# An 84-residue minibinder against a Mucilaginibacter DUF4251 protein

The starting design lays its third and fourth helices against the strands and neighboring loops of its target, a DUF4251 domain-containing protein from Mucilaginibacter.

Target: MGAIGINLSFVQATKIDKKAEKVAKIKRLITSGNYVFVANYAIPMSMPARNLTSNYDVTITKDNLDVYLPYFGRAYAAPRDLTQGGLKLKTSNFDYKAVEKKKGWEINITPKDQNNPPGVKDVRSMQLSVSTDGYASLSVTSLNKQPISFNGYIDEIPKDK

Starting binder: MDLWDKVFEKLKKYGNEELVERFERIREKVEEIDPEDQLQFLILNQLKFIVFAIAIAPGEQDVNDFGVEFIKLAEDLLEAIKNQ

Computed backbone of the complex, before any changes:
């Protein structure tokens, strides 16, 4: 029995177990509402897509939404480059709604503007799509400027954060 | 009204009905995307973003400019799936 049967089938089974563990981890992160989205790539509407090499992310907990992302795009009302200023919002007042789909998750995050925190007009709403094993795409809708999207992944919030 | 219907309405309203057929073909190909594949997942979300961005664009110039630029990107993304 058992251990003397180590072969390619056993190696394959070990890889499947690790994938299943990742899928379960991702589900736990999303349902607990306690994770980080790490942005690796920005996709503006009217400019070429860009690799991101800085620490751009969105941290979500039950009591805190912390958005730190760049912005590339144009204002609808005033045709100028808005790459300065970024998408920065820190608030405890937001709605979080996650819906499980057959092959992933759709999450809607809507900051409230009751206290008019800095950045709330830049981050009016976000939709996060997450695959079963953690790849993710985030769309950010702003007041009066073009939306922007980001590709990346979700993971546990780092211990030192 | 879904976001595709909003896009088609705007394209026709602003004189870009020739783009409607191209976007209809894109809509049909979206049904074939496998979201469990990482590349296809990212492409699906880029296509959803393109449709959303055109649907919320506030003016004729924004729709016309984005429709032409984004349809080529959408077609290229779908072609990348075929070549993976």
């Amino acid at each position: 029995m058992g251990a003397i049967g180590i072969n390619l089938s056993f190696v394959q089974a070990t890889k499947i177990d690790k994938k299943a563990e990742k899928v379960a981890k991702i589900k736990r992160l999303i349902t607990s509402g306690n994770y980080v989205f790490v942005a690796n790539y920005a996709i503006p509407m009217s400019m070429p897509a860009r690799n991101l090499t800085s620490n751009y992310d969105v941290t979500i907990t039950k009591d805190n939404l912390d958005v730190y992302l760049p912005y590339f795009g144009r204002a609808y009302a005033a045709p100028r480059d808005l790459t300065q200023g970024g998408l920065k919002l820190k608030t405890s007042n937001f709605d979080y709604k996650a819906v499980e789909k057959k092959k992933g998750w759709e999450i809607n995050i809507t900051p409230k503007d009751q206290n008019n925190p800095p950045g709330v007009k830049d981050v009016r709403s976000m939709q996060l799509s997450v695959s079963t094993d953690g790849y993710a795409s985030l769309s950010v809708t702003s007041l009066n400027k073009q939306p922007i999207s980001f590709n990346g992944y979700i993971d546990e919030i780092p211990k030192d954060k | 009204m879904d976001l595709w219907d909003k896009v088609f309405e705007k394209l026709k309203k602003y004189g870009n009905e020739e783009l409607v057929e191209r976007f209809e073909r894109i809509r049909e190909k979206v049904e074939e995307i496998d979201p469990e594949d990482q590349l296809q997942f990212l492409i699906l979300n880029q296509l959803k973003f393109i449709v959303f961005a055109i649907a919320i664009a506030p003016g004729e110039q924004d729709v016309n400019d984005f429709g032409v630029e984004f349809i080529k990107l959408a077609e290229d993304l779908l072609e990348a799936i075929k070549n993976q």

Along binder helix 3, Phe41 rests on the target's strands around Ser129, Lys48 pairs with target Glu106, and Phe49 lies against target Met45 and Pro147. Helix 4 meets the target loops bearing Met45, Tyr76 and Gln146. All structures and outcomes here are computed predictions, not assay measurements. Each variant mutates the binder and is compared with the baseline, the best design so far.

## The central aromatics and the ends of helix 3

The first variant changes phenylalanine 49 to valine and phenylalanine 66 to valine. Both rings touch target Met45; Phe49 also covers target Pro147 through Ser149, and Phe66 meets target Gln146. Once both mutations are made, binding is expected to decrease sharply. No reliable bound arrangement emerges. Valine is probably too short to replace the ring packing, though either site could be responsible.

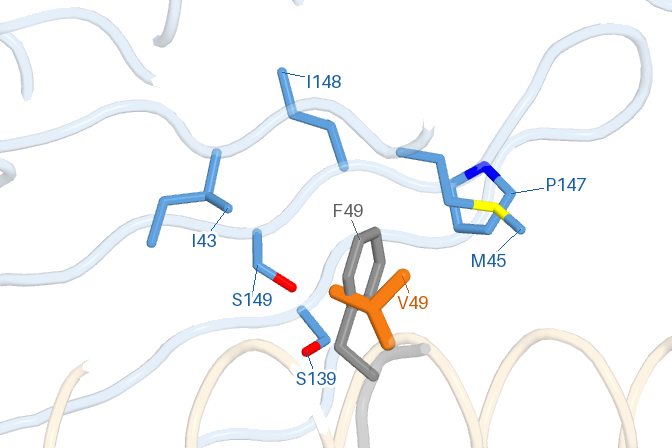
Phenylalanine 49 (old side chain, gray) to valine (new, orange), with target Met45, Pro147 and Ser149 (blue). The close-ups each come from a single predicted structure, whose polar contacts are dashed; a bond that most other predictions lack is treated as absent in the text.

Glutamate 36 to glutamine comes with glutamine 38 to glutamate. Glu36 forms a salt bridge with target Lys103, and Gln38 hydrogen-bonds to target Tyr135. With this pair, predicted binding improves greatly, and the variant becomes the baseline. Gln36 has no lasting contact, while Glu38 still leans on Tyr135. Elsewhere, binder Gln46 gains a hydrogen bond to target Ser149, and binder Ile50 replaces Phe70 against target Met45. Moving the charge may let the helix settle differently, but neither mutation can be credited alone.

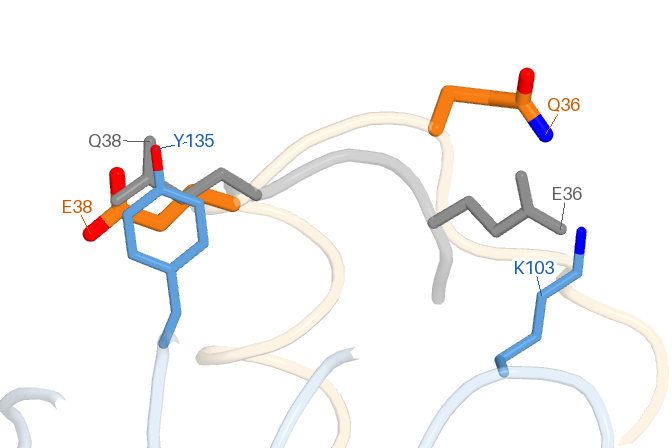
Glutamine 38 to glutamate and glutamate 36 to glutamine, with target Lys103 and Tyr135.

Next come leucine 42 to glutamine and isoleucine 56 to tryptophan. Leu42 rests on target Asn151, and Ile56 grazes target Thr141 and Pro147. Relative to the baseline, the pair is predicted to strongly disfavor complex formation. The binder cannot be placed with confidence, perhaps because tryptophan crowds the edge or glutamine weakens nonpolar packing.

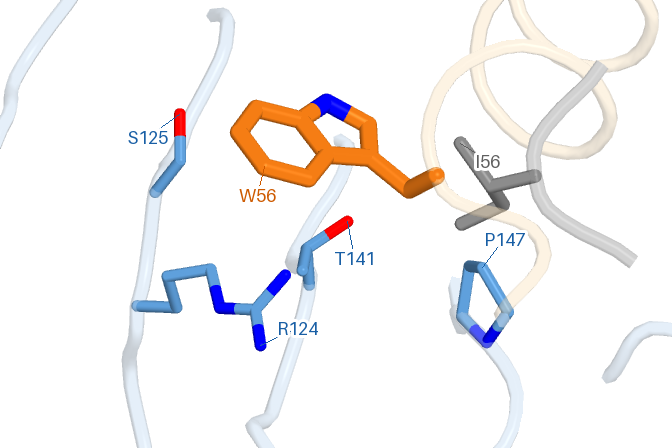
Isoleucine 56 to tryptophan, near target Thr141 and Pro147.

Another variant pairs phenylalanine 41 to valine with phenylalanine 49 to glutamine. Phe41 covers target Ser129 through Ser131, while Phe49 sits among target Met45, Ser139 and Pro147 through Ser149. Once these changes are in, binding is expected to fall far below the baseline. The binder's position is unresolved, plausibly because helix 3 loses broad, flat packing surfaces.

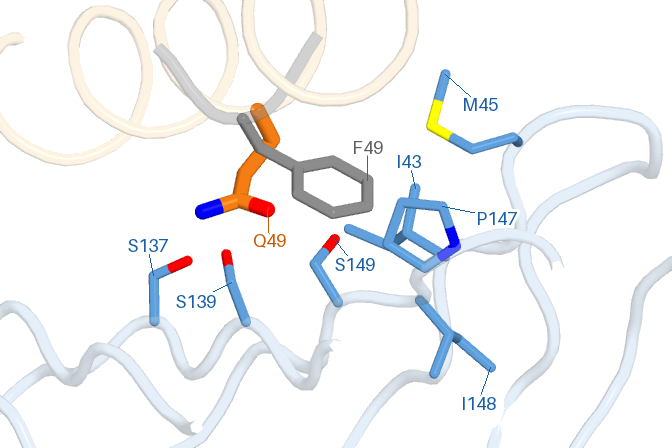
Phenylalanine 49 to glutamine, overlaid on the baseline pose, with target Met45, Ser139 and Pro147.

## Helix 4 and the target's loops

Aspartate 34 to glutamate accompanies phenylalanine 66 to tyrosine. Asp34 makes a salt bridge with target Lys103, and Phe66 contacts target Met45 and Gln146. With both mutations, modelled binding improves, and they are carried forward. Glu34 holds no steady contact, but Tyr66 keeps the Met45 packing and hydrogen-bonds to target Tyr76 and Gln146. The added hydroxyl is a plausible explanation, although this variant does not isolate it.

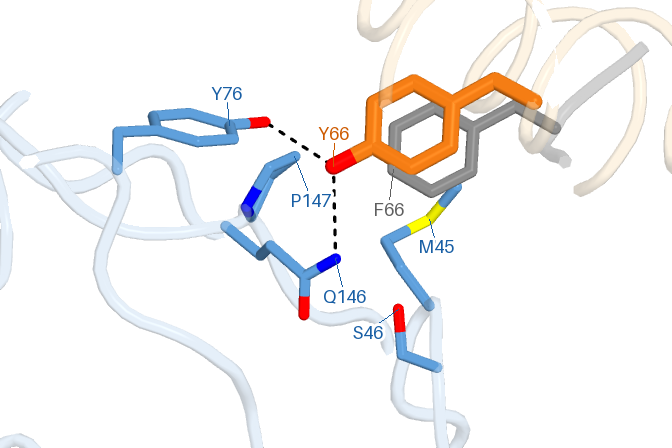
Phenylalanine 66 to tyrosine, with target Met45, Tyr76 and Gln146.

Phenylalanine 49 to lysine is tried with aspartate 62 to glutamate. Phe49 occupies the target's Met45 and Pro147 patch; Asp62 now forms salt bridges with target Arg74 and Arg80 and touches target Tyr76. Relative to the baseline, the computed complex is heavily disfavored, and no dependable pose remains. Burying lysine's charge is probably costly, and the longer glutamate may also misplace its carboxylate.

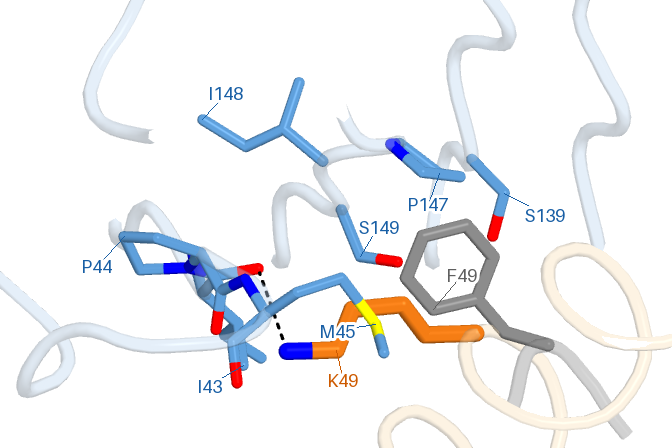
Phenylalanine 49 to lysine, among target Met45, Pro147 and Ile148.

Aspartate 62 to valine, on its own, changes that same partner of the target arginines. Once valine is in place, binding is expected to drop steeply. The binder has no well-defined placement. Valine cannot form salt bridges, which suggests that charge pairing helps secure helix 4.

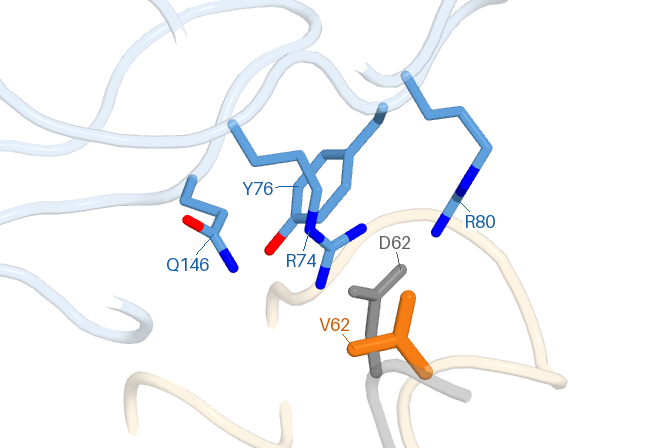
Aspartate 62 to valine, overlaid on the baseline pose, with target Arg74, Tyr76 and Arg80.

Glutamate 38 to alanine and alanine 53 to threonine alter residues touching target Tyr135 and Met45, respectively. With these mutations, predicted binding weakens. Both new side chains keep those partners, but binder Pro58 and Asp62 lose contact with target Tyr76, and Asp62 loses its bridge to target Arg74. The branched threonine may nudge this end of the binder away, though the lost glutamate could also matter.

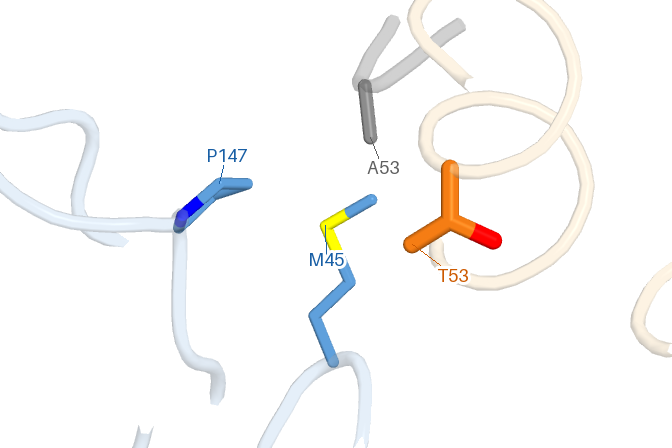
Alanine 53 to threonine, beside target Met45 and Pro147.

## Helix 3 across the strands

Glutamate 34 to asparagine is combined with phenylalanine 49 to leucine. Glu34 has no regular partner, whereas Phe49 spans target Met45, Ser139 and Pro147 through Ser149. Relative to the baseline, the pair seems to strongly disfavor the modelled complex, leaving no trustworthy pose. Position 49 is the likelier cause, hinting that hydrophobicity cannot substitute for the ring's size and shape.

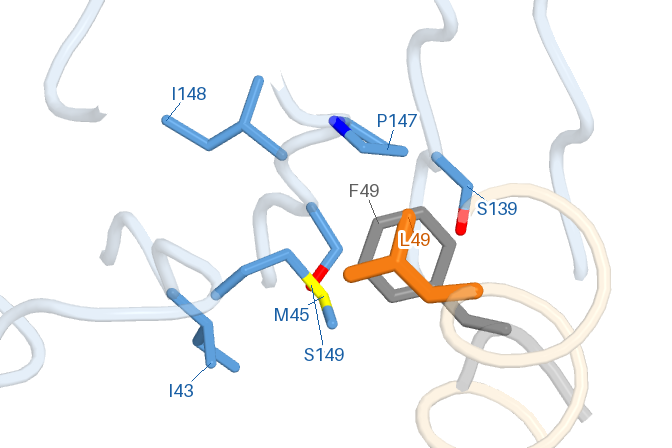
Phenylalanine 49 to leucine, with target Met45, Ser139 and Pro147.

Phenylalanine 41 to alanine comes with proline 58 to arginine. Phe41 lies over target Ser129 through Ser131, and Pro58 against target Tyr76. Once both are replaced, binding is expected to decrease greatly. No convincing pose is found. Alanine may leave the strand uncovered, while arginine could loosen the binder's loop or repel the target's arginines.

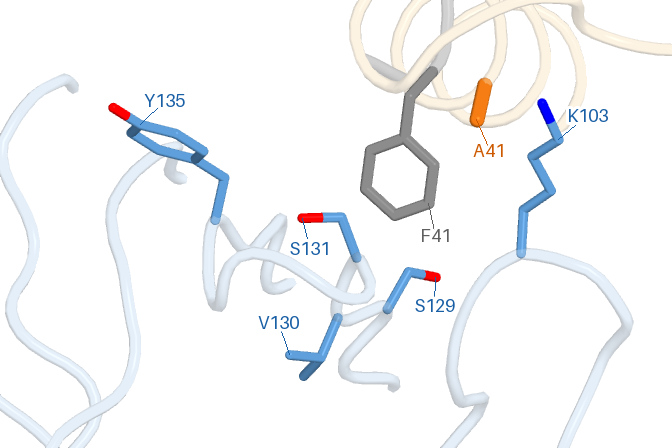
Phenylalanine 41 to alanine, overlaid on the baseline pose, with target Ser129, Val130 and Ser131.

Asparagine 45 to threonine and proline 58 to glutamine change residues resting on target Ser137 and Tyr76, respectively. With this pair, computed binding weakens markedly. Thr45 touches target Ser129 and Ser137, and Gln58 still meets Tyr76. Binder Asp62 trades its Tyr76 packing for hydrogen bonds to target Tyr76 and Gln146. These contacts do not explain the loss; threonine's poor fit in helices or a more flexible loop might.

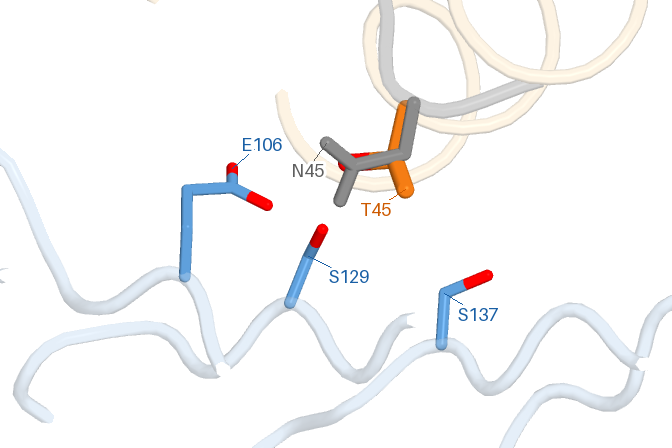
Asparagine 45 to threonine, near target Glu106, Ser129 and Ser137.

Leucine 42 to glutamine now appears alone, at the contact with target Asn151. Relative to the baseline, it is predicted to disfavor complex formation. Gln42 still reaches Asn151, and binder Phe41 adds contacts with target Tyr135 and Ala136. The contacts offer no clear cause, but partly burying a polar amide may cost more than burying leucine.

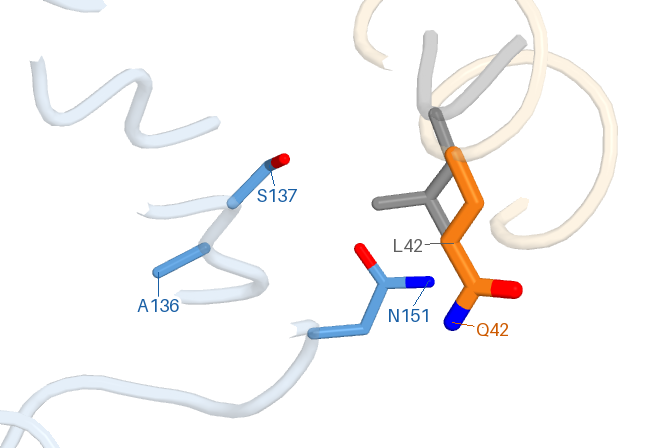
Leucine 42 to glutamine, with target Ala136, Ser137 and Asn151.

## Polar and aromatic positions on both helices

Aspartate 65 to arginine reverses the charge of a residue that only brushes target Arg74. Once this mutation is made, binding is expected to decline sharply. Arg65 sits close to Arg74, so repulsion is the likely reason. A residue can matter electrostatically while making very little contact.

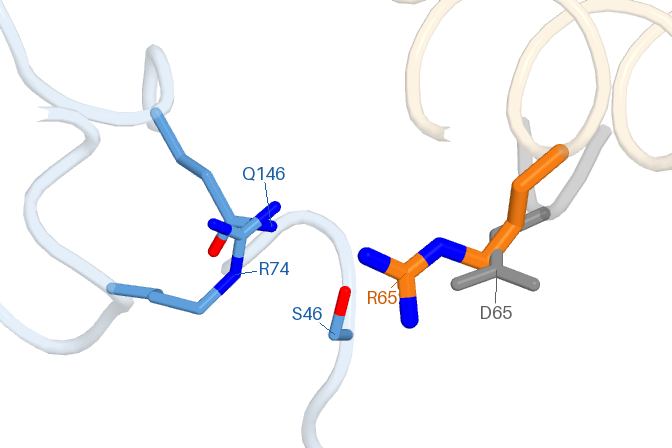
Aspartate 65 to arginine, near target Ser46, Arg74 and Gln146.

Asparagine 45 to tyrosine enlarges the side chain lying on target Ser137. With tyrosine, predicted binding holds about steady, and the baseline is retained. Tyr45 spreads over target Ser129 and Ser137 through Ser139, and hydrogen-bonds to target Gln127 and Ser139. The cost of stripping water from this polar surface may offset the added contacts.

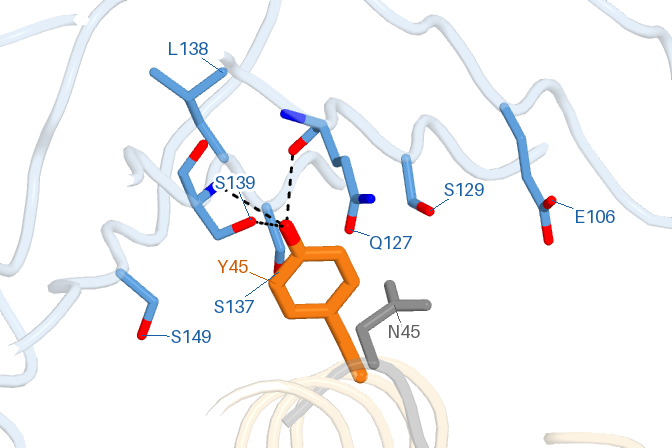
Asparagine 45 to tyrosine, with target Gln127, Ser129, Ser137 and Ser139.

Proline 35 to glutamine is paired with phenylalanine 49 to isoleucine. Pro35 skims target Lys103, and Phe49 fills the patch around target Met45 and Pro147. Relative to the baseline, complex formation is predicted to be far less favorable. The bound arrangement becomes uncertain, as with every other Phe49 replacement. That again points to the missing ring, although losing proline may contribute.

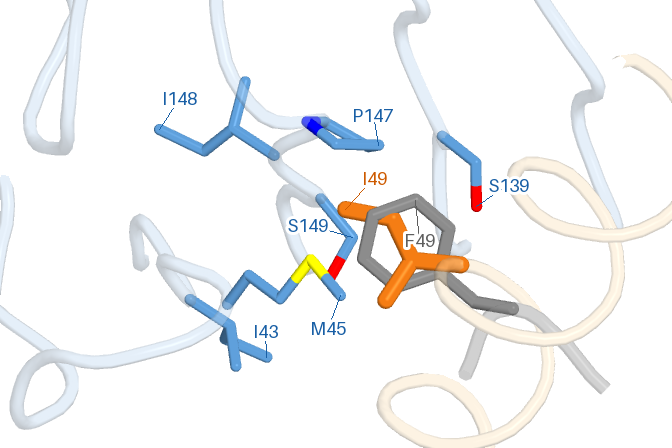
Phenylalanine 49 to isoleucine, among target Met45, Pro147 and Ser149.

Asparagine 45 to alanine shortens the side chain facing target Ser137. Once alanine is introduced, binding is expected to increase, and this variant becomes the baseline. Ala45 makes only glancing contact with target Ser129 and Ser137. It may help by stabilizing the helix and avoiding the burial of a polar group, which asparagine, threonine and tyrosine all carry.

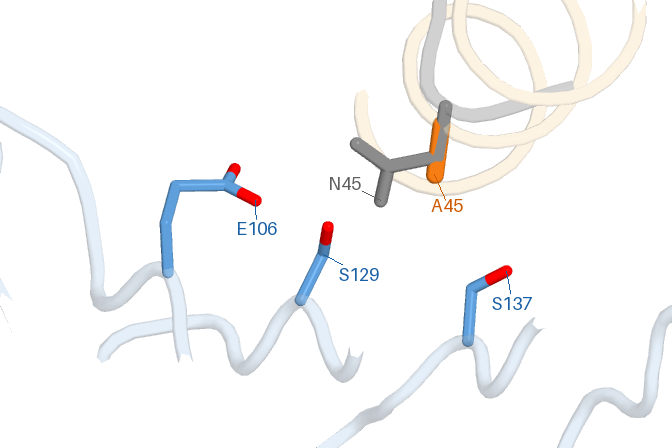
Asparagine 45 to alanine, near target Glu106, Ser129 and Ser137.

Tyrosine 66 to histidine swaps the ring that rests on target Met45 and hydrogen-bonds to target Tyr76 and Gln146. With histidine, modelled binding weakens. His66 keeps the packing but loses the hydrogen bonds, probably because it cannot reach as far. Farther off, binder Leu42 leaves target Asn151, and binder Glu38 shifts from target Tyr135 toward Thr132 and the like-charged Asp133.

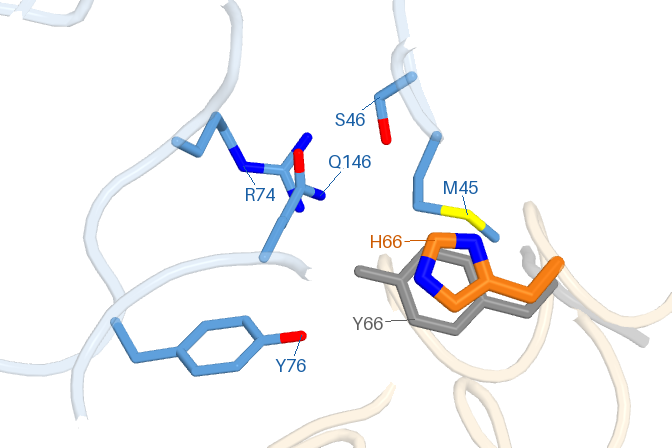
Tyrosine 66 to histidine, with target Met45, Tyr76 and Gln146.

## The whole interface

The best design overall carries aspartate 34 to glutamate, glutamate 36 to glutamine, glutamine 38 to glutamate, asparagine 45 to alanine and phenylalanine 66 to tyrosine. Its interface is modelled with confidence, and it is predicted to bind far better than the start.

Its sequence: MDLWDKVFEKLKKYGNEELVERFERIREKVEEIEPQDELQFLILAQLKFIVFAIAIAPGEQDVNDYGVEFIKLAEDLLEAIKNQ

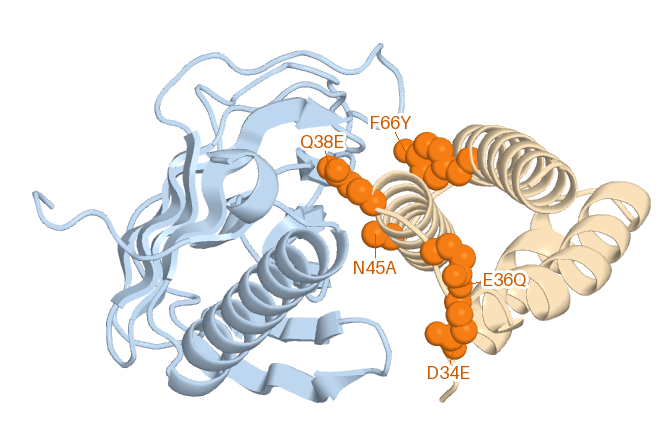
The final complex, with the target pale blue, the binder pale orange and side chains that differ from the start as orange spheres.

Along binder helix 3, the predictions favor phenylalanine at 49, against target Met45 and Pro147, and at 41, over the target's Ser129 strand, although both were only replaced alongside other mutations. They prefer nonpolar leucine at 42 and small alanine at 45. The best design also keeps Gln46 bonded to target Ser149 and Lys48 paired with target Glu106, neither tested directly.

On helix 4, they favor aspartate at 62, facing target Arg74, and tyrosine at 66, which combines packing with hydrogen bonds to target Tyr76 and Gln146. They disfavor removing the charge at 62 or placing a positive one at 65. On the less certain evidence of paired mutations, they also argue against replacing the binder's Pro58 or adding bulk at its positions 53 and 56.